# Tuning an antibody against a PemK/MazF toxin

The target is a bacterial PemK/MazF family toxin from a type II toxin-antitoxin system. Its site is a patch of loops and strands bordered by a helix, and the binder is an antibody Fv.

Target sequence: MYAFGSIILTRFPFTDLSSDKRRPALVISRDNDRRLDLIVAFITSVPRSGPDMVPLDVLVGTGLKVPSVVRFDKLATISPTVIAGQLGSAPIDWLNAQSETFYGVFGFSLCESGC

Starting antibody: VH: QVQLPESGPRLVKPSETLSLTCSVSGESINNYNYEWTWIRQHPGKGLEWIGNIYYDGNTNYSPSLKTRLTISIDTSKNQFYLRLNSATAADTAVYYCARIAYTRLSDGYLVRDEVVWGQGTTVTVSS VL: DIVMTQSPLSLPVTPGEPASISCRSSQSLDNGYIRDDPDWYLQKPGQSPQLLIYLNSYRASGVPDRFSGSGSGTYFTLKISRVEAEDVGVYYCMQDVLNQWTFGQGTKVEIK

Structure prediction before any mutation:
């Protein structure tokens, strides 16, 4: 089982399910003992910036070997059966600091009205 | 100079817990660029990775040992630890602790370019 | 679940001659984020292991240039261009993908 904040290596490419290449992803779903599927955000080594993207590199415990970016605009629901394994974990303080970026991907209003 | 002496009981009875300490001298264990590692070598056999721990307490365990294994760190004592529950004769080995240092290549790739090993301690699991 | 298989397991050598040790991984996880090229370790008699080559390409500090790595994918080779008496010991390849270390079985190099 892969907890919130796990950095995993998965086969599930964003646009081509037939690819043999494995890519890193960040688990953003909470533990759910009734469901096996995970919600993940894609990680890329391509230098990118934008409001929906957050750097995640330099920490040895993440298992990422190259400067990397988490793309909160590239999400997927995946089965654990396509996961090759866990590379490491993102620190919990870093994870919680990303909540505004994550919510900002979506069109939901955090303010009901008058804002 | 960094040194990593291993210590703990040299004889462990079957079903009991194998416990070892790696004492780090010459540098602080509280360093985000280092990985702290346990590796063992059975008599007449090759090297087997047990697991690792980072300064923040995150661990990775060998799948074959995971259910019996705990690795922990105490930065205030500059030590990290191995506990292997339910020992059997198959756990008889020389146990090494090691420090893994990382650096970046010119293209940014993070590599392990230095490993400092302890001298090793023999643990025998026998009645 | 990656298995590293070394060949040969025993390698008698004559000083001055070349030597070669192969290492095969059960699969490649190589991509733009992970290079699964192995490290090589040498354990001399009575000593702790020491890092020899990392990423199958780079010599660790103090390692002579007679040691080199070649290969890619799932097949890798450590070469010693001219064996010296101090090169005896057990050589291990190791791959650290998925935050796990997997060692080969070891190749014992000894003077015949």
């Amino acid at each position: 089982m892969y907890a919130f904040g796990s950095i995993i290596l998965t086969r599930f490419p964003f646009t081509d399910l037939s690819s043999d290449k494995r890519r890193p992803a960040l688990v953003i779903s909470r533990d759910n003992d009734r469901r096996l599927d995970l919600i993940v955000a894609f990680i890329t080594s391509v230098p990118r910036s934008g409001p929906d993207m957050v750097p995640l590199d330099v920490l040895v415990g993440t298992g990422l070997k190259v400067p990397s970016v988490v793309r909160f605009d590239k999400l997927a629901t995946i089965s654990p059966t396509v996961i090759a394994g866990q590379l490491g974990s993102a620190p919990i303080d870093w994870l919680n600091a990303q909540s505004e970026t994550f919510y900002g991907v979506f069109g939901f209003s955090l303010c009901e009205s008058g804002c | 100079q960094v040194q990593l002496p291993e210590s703990g009981p040299r004889l462990v009875k079957p079903s009991e817990t194998l416990s070892l300490t790696c004492s780090v001298s010459g540098e602080s264990i509280n360093n985000y660029n280092y990985e702290w590692t346990w590796i063992r070598q059975h008599p007449g056999k090759g090297l087997e990775w047990i697991g690792n721990i980072y300064y923040d307490g995150n661990t990775n365990y060998s799948p074959s040992l995971k259910t019996r294994l705990t690795i922990s760190i105490d930065t205030s004592k500059n030590q990290f630890y191995l506990r292997l529950n339910s020992a059997t004769a198959a756990d008889t080995a020389v146990y090494y602790c090691a420090r893994i240092a990382y650096t970046r290549l010119s293209d940014g790739y993070l590599v392990r370019d230095e490993v400092v090993w302890g001298q090793g301690t023999t643990v025998t699991v026998s009645s | 679940d990656i298995v590293m298989t070394q060949s040969p397991l025993s390698l008698p050598v004559t000083p001055g001659e070349p030597a070669s040790i192969s290492c095969r991984s059960s699969q490649s996880l190589d991509n733009g984020y992970i290079r699964d090229d192995p490290d090589w370790y040498l354990q001399k008699p009575g000593q702790s292991p020491q890092l020899l080559i990392y990423l199958n390409s780079y010599r660790a500090s103090g390692v002579p240039d007679r040691f080199s790595g070649s290969g890619s994918g799932t097949y890798f080779t450590l070469k010693i261009s001219r064996v010296e008496a101090e090169d005896v010991g057990v050589y291990y390849c190791m791959q650290d993908v998925l935050n796990q270390w997997t060692f080969g079985q070891g190749t014992k190099v000894e003077i015949k």

Every structure and binding effect here is a computational prediction, not a measurement. Each variant is built on the best design so far, called the parent. Antibody residues are labelled heavy or light and numbered sequentially along each chain; unlabelled residues belong to the toxin.

## 1. Light P38V and L98V

Light P38, in CDR-L1, has no stable contact with the toxin, while light L98, in CDR-L3, rests against A84 and G85. Summary for the pair: a predicted improvement, and it becomes the parent.

Light V98 sits against L9 and G85, and light V38 stays unengaged. Light N31 gains packing and a backbone hydrogen bond with R22, while light L29 leaves L9 and R22 and heavy Y109 leaves V66. The light loops may settle more favorably, but neither mutation can be credited alone.

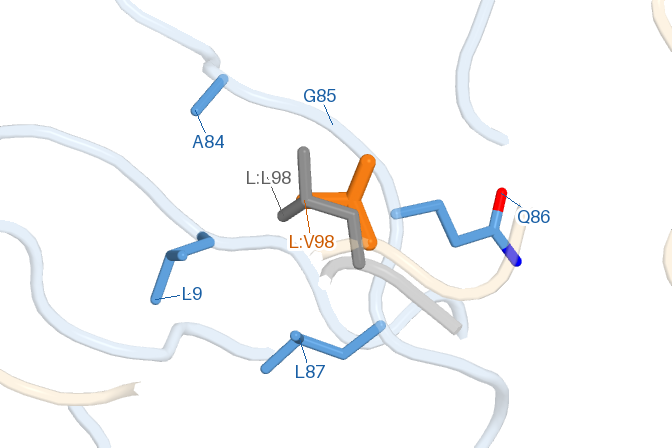
Light L98V near toxin L9, A84 and G85, with the old side chain gray, the new one orange and toxin residues blue. Throughout, dashed lines are the polar contacts of just the one model drawn; the discussion ignores those that don't recur across predictions.

## 2. Heavy G108W

Heavy G108, in CDR-H3, grazes K65, V66 and P67. Applied to the parent, tryptophan strongly disfavors predicted binding.

The variant cannot be placed reliably on the toxin. The loop may need glycine's small size or backbone flexibility here.

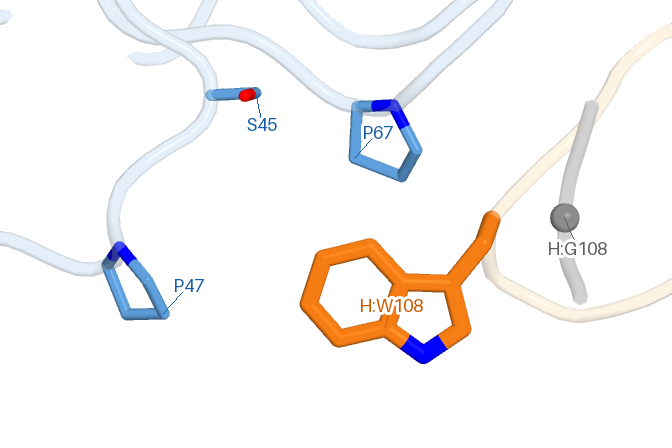
Heavy G108W with toxin S45, P47 and P67.

## 3. Light Y33F

Light Y33, in CDR-L1, lies against L9, P24 and K65 and hydrogen-bonds to the K65 backbone. Think of phenylalanine as a downgrade to predicted binding.

No dependable bound structure emerges. Since the mutation removes only the hydroxyl, that group's hydrogen bonding probably helps anchor the ring.

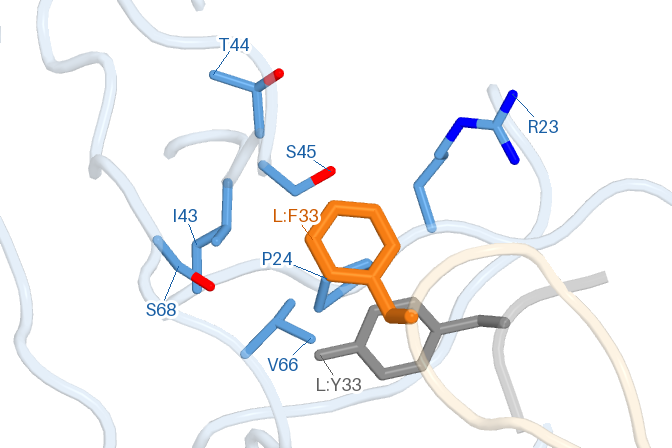
Light Y33F with toxin P24, T44, S45 and V66.

## 4. Heavy Y109L

Heavy Y109, in CDR-H3, leans on K65. Summary for leucine here: a large predicted setback.

The binding geometry becomes uncertain. A branched leucine may be a poor substitute for a flat ring alongside the lysine.

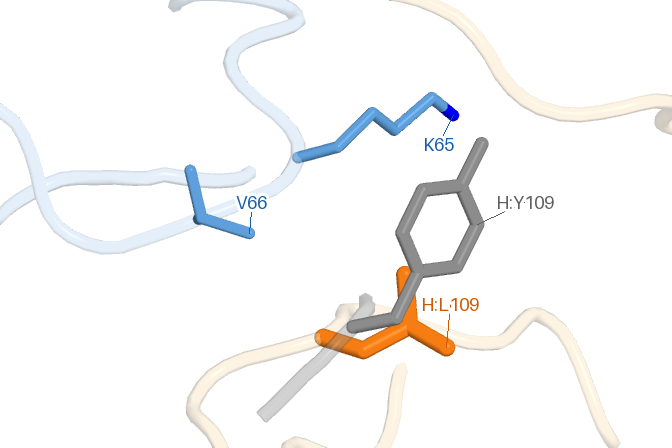
Heavy Y109L, overlaid on the parent's pose, with toxin K65 and V66.

## 5. Light R35G and V97I

Light R35, in CDR-L1, makes no lasting toxin contact, and light V97, in CDR-L3, only brushes L87. Applied to the parent, these mutations strongly disfavor modelled binding.

There is no trustworthy pose, and the old contacts do not explain the loss. Either mutation might disturb a loop's shape.

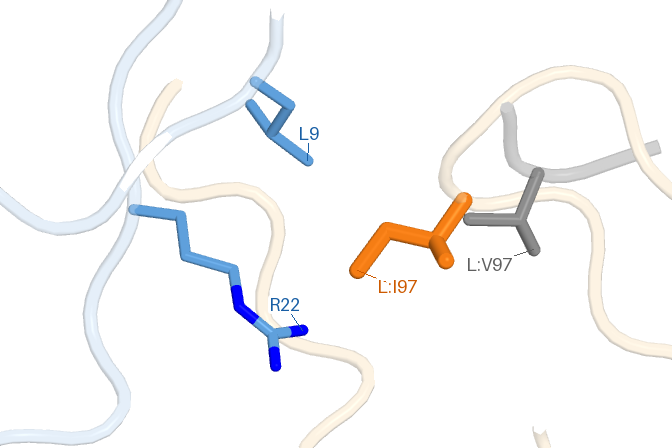
Light V97I with toxin L9 and R22.

## 6. Heavy N58R

Heavy N58, in CDR-H2, touches S89. Think of arginine as a major upgrade to predicted binding; this variant is the new parent.

Heavy R58 stretches along S89, A90, P91 and I92 and hydrogen-bonds to the S89 backbone. Nearby, heavy D56 now meets I92 and bonds to its backbone. Arginine's long chain and hydrogen-donating tip seem well matched to this stretch. The gain apparently outweighs some costs: heavy R112 approaches the like-charged K65, light N31 loses its R22 bond, and light Y33 loses its L9 contact and K65 bond.

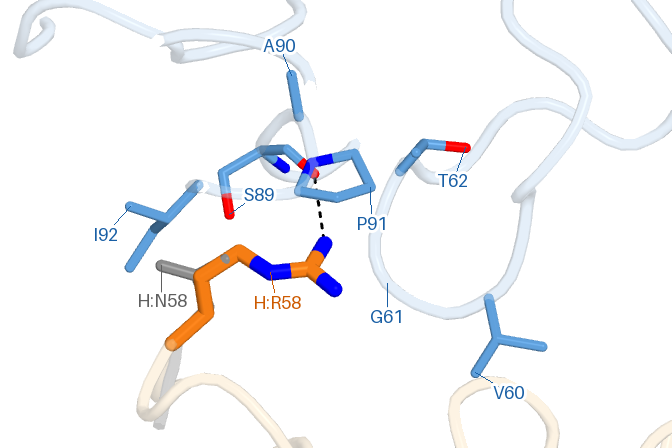
Heavy N58R with toxin V60 and S89 through I92.

## 7. Heavy Y32R

Heavy Y32, in CDR-H1, rests on V58. Summary for arginine here: a neutral change in the prediction, so the parent stays.

Heavy R32 keeps the V58 contact and adds a salt bridge to D93, while light N99 gains a bond to the L87 backbone. The salt bridge may only repay the cost of taking its charges out of water.

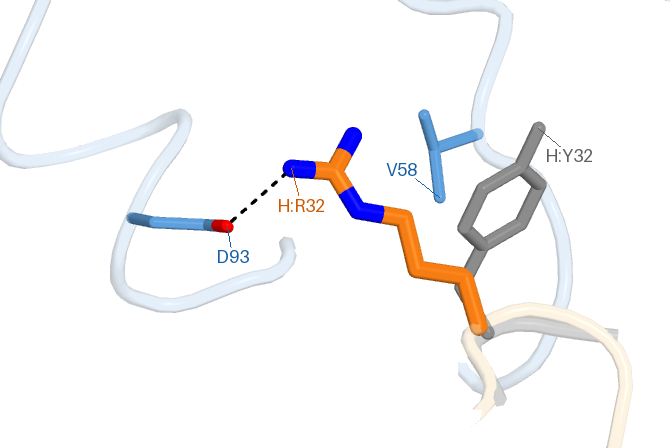
Heavy Y32R with toxin V58 and D93.

## 8. Heavy Y109R with light G32E, V98L and N99S

Heavy Y109 lies against K65, and light G32, in CDR-L1, has no regular partner. In CDR-L3, light V98 skims G85 through L87, and light N99 skims Q86 through G88. Applied to the parent, the set favors predicted binding and is carried forward.

Light S99 hydrogen-bonds to the backbone of Q86, L87 and G88, and light E32 bonds to S45. Light L98, the starting residue restored, packs against G85. The new hydrogen bonds plausibly drive the gain, though no mutation is isolated. Heavy R109 only grazes K65 through P67, so a ring is not essential there in this setting, despite the earlier leucine result.

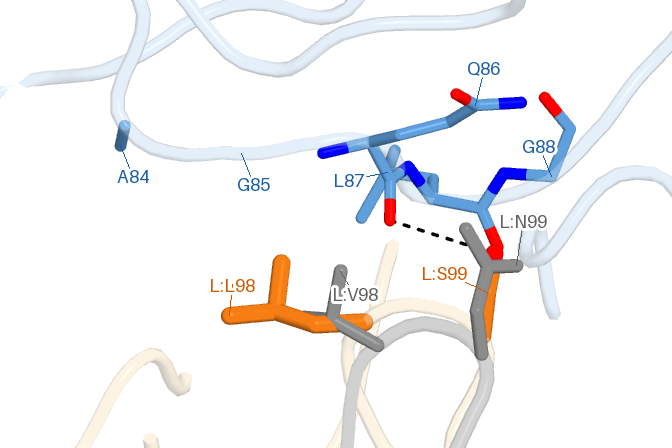
Light N99S and V98L with toxin A84 through G88.

## 9. Heavy R104Y and light R35K

Heavy R104, in CDR-H3, bonds to the D57 backbone and lies against L59; light R35 just reaches K65. Think of this pair as a steep downgrade to expected binding.

The antibody shifts, neither new residue holds a toxin contact, and light S99 loses its Q86 bond. Losing the heavy R104 anchor is a likely cause, but the light mutation may contribute.

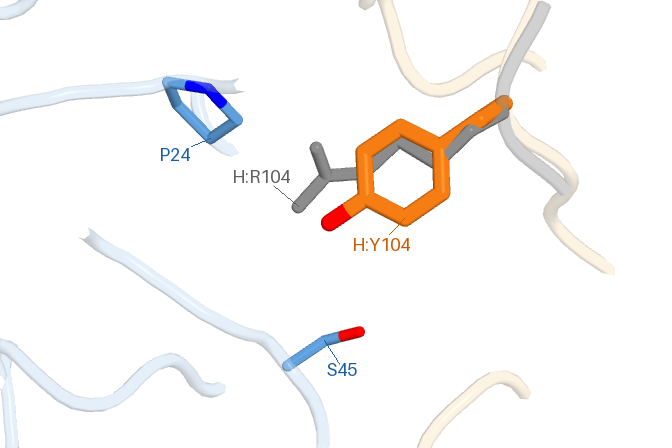
Heavy R104Y, with the parent overlaid on the new pose and toxin P24 and S45 drawn.

## 10. Heavy R58L

In the current parent, heavy R58 spans S89 through I92 and bonds to the backbones of V60 and S89. Summary for leucine: a large setback to predicted binding.

Heavy L58 keeps only the packing against S89. Leucine is shorter and has no side-chain hydrogen donors, suggesting that this position needs reach and a polar tip.

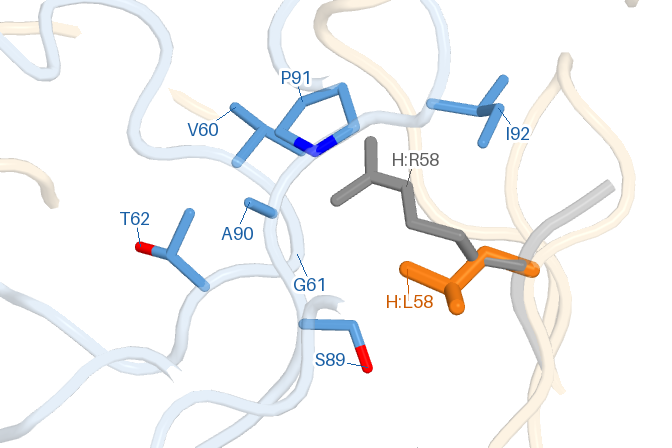
Heavy R58L with toxin V60 and S89 through I92.

## 11. Heavy Y32A and Y102E with light E32L and R35S

Heavy Y32 contacts V58, and heavy Y102, in CDR-H3, contacts V60. Light E32 bonds to S45, while light R35 brushes K65. Applied to the parent, the combination strongly disfavors computed binding.

Heavy A32 gives up V58, light L32 cannot make the S45 bond, and heavy E102 puts a charge against hydrophobic V60. Light S35 still brushes K65. Heavy R104 gains a salt bridge to D57, but heavy D56 and R58 both let go of I92. Several of these losses probably add up.

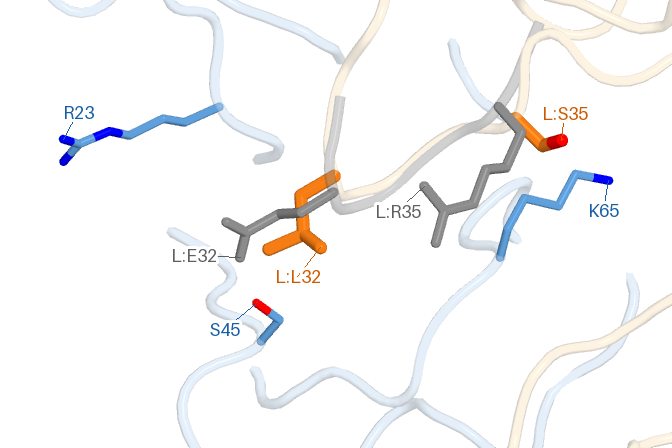
Light E32L and R35S with toxin R23, S45 and K65.

## 12. Heavy Y32R

This mutation returns on the newer parent, where heavy Y32 still rests on V58. Think of it as a neutral edit for predicted binding, and it is not kept.

Arginine again preserves the V58 contact and pairs with D93. The repeat suggests that this salt bridge offers little net benefit.

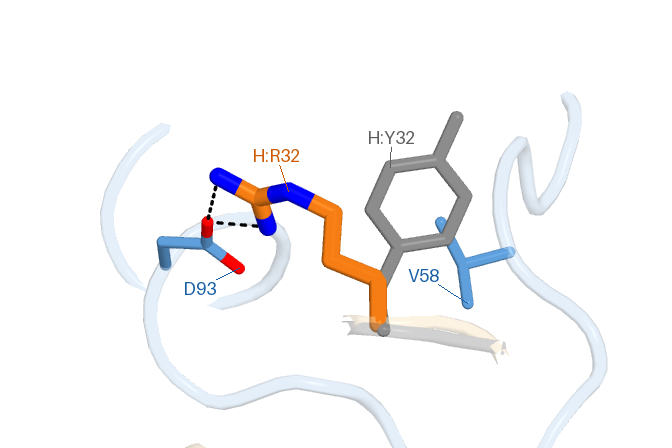
Heavy Y32R beside toxin V58 and D93.

## 13. Heavy Y32R and light I34V

Heavy Y32 sits on V58, and light I34, in CDR-L1, sits on L87. Summary for the two together: no real predicted change, so the parent stands.

Both contacts survive, this time without the D93 salt bridge. Valine, one carbon smaller than isoleucine, seems sufficient to cover L87.

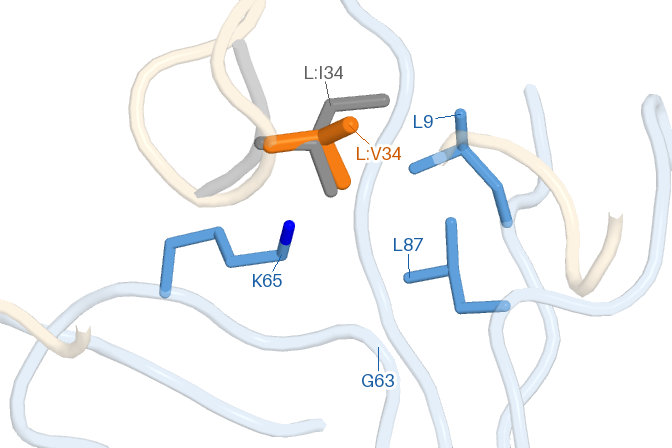
Light I34V with toxin L9, G63, K65 and L87.

## 14. Heavy R58Q and D107W

Heavy R58 links the V60 backbone to the stretch from S89 to I92, while heavy D107, in CDR-H3, grazes P67. Applied to the parent, the pair strongly disfavors predicted binding.

Heavy Q58 touches and bonds to S89 alone, and heavy W107 finds no stable partner, although heavy R109 settles against K65. As with leucine, the shorter reach at heavy position 58 may explain the loss, but tryptophan could share the blame.

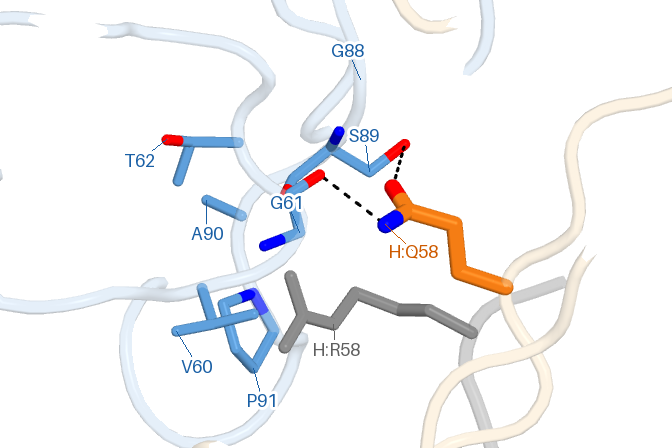
Heavy R58Q with toxin V60, S89, A90 and P91.

## 15. Heavy Y34I and L110K with light N31D and I34V

Heavy Y34, in CDR-H1, brushes V60. Heavy L110, in CDR-H3, nestles against L59, V60 and K65 and shares a backbone hydrogen bond with K65. Light N31 skims L9 and R22, and light I34 covers L87. Think of this set as a large downgrade to modelled binding.

Heavy K110 keeps its K65 contacts but trades packing against L59 and V60 for bonds to the D57 and L59 backbones. Heavy I34 and light V34 keep the old contacts. Light D31 and D37 form salt bridges with R22 and K65, respectively, and heavy Y55 meets V60. However, heavy Y32 loses V58 and heavy D56 loses I92. The added polar contacts apparently fail to replace the lost packing, though no single mutation can be blamed.

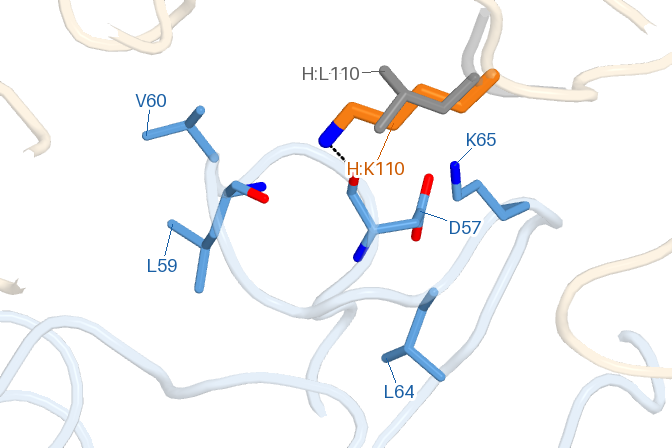
Heavy L110K with toxin D57, L59, V60 and K65.

## The final design and the toxin's preferences

The best design is variant 8, predicted to bind far better than the start, with a confidently modelled interface. It carries heavy N58R and Y109R plus light G32E, P38V and N99S.

Final sequence: VH: QVQLPESGPRLVKPSETLSLTCSVSGESINNYNYEWTWIRQHPGKGLEWIGNIYYDGRTNYSPSLKTRLTISIDTSKNQFYLRLNSATAADTAVYYCARIAYTRLSDGRLVRDEVVWGQGTTVTVSS VL: DIVMTQSPLSLPVTPGEPASISCRSSQSLDNEYIRDDVDWYLQKPGQSPQLLIYLNSYRASGVPDRFSGSGSGTYFTLKISRVEAEDVGVYYCMQDVLSQWTFGQGTKVEIK

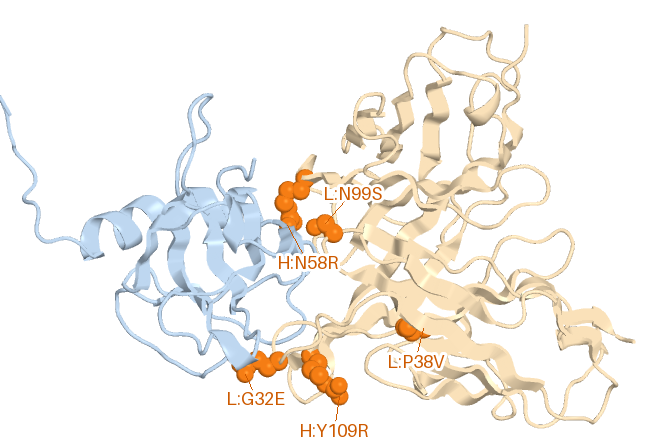
The final complex, with the toxin pale blue, the antibody pale orange and side chains that differ from the start as orange spheres.

The predictions most clearly favor arginine at heavy 58, long enough to lie along S89 through I92 while bonding to the toxin's backbone. They also favor tyrosine over phenylalanine at light 33, which finally packs against P24, T44, S45 and L64 and bonds to the S45 and K65 backbones. Heavy R104, light E32 and light S99 supply further hydrogen bonds, to D57, S45 and Q86 through G88 respectively, though their support comes only from combined mutations.

The toxin's hydrophobic residues appear to want nonpolar or aromatic cover: heavy L110 on L59 and V60, heavy Y54 and Y102 on V60, and isoleucine or valine at light 34 on L87. Heavy 32 accepts either tyrosine or arginine against V58.

The predictions argue against shortening heavy 58, putting tryptophan at heavy 108 or putting leucine at heavy 109. They also suggest caution with light R35, since every variant replacing it fares far worse, though always alongside other mutations. Extra salt bridges bring no evident predicted gain, so the favored design preserves its packing and its hydrogen bonds to the toxin's backbone.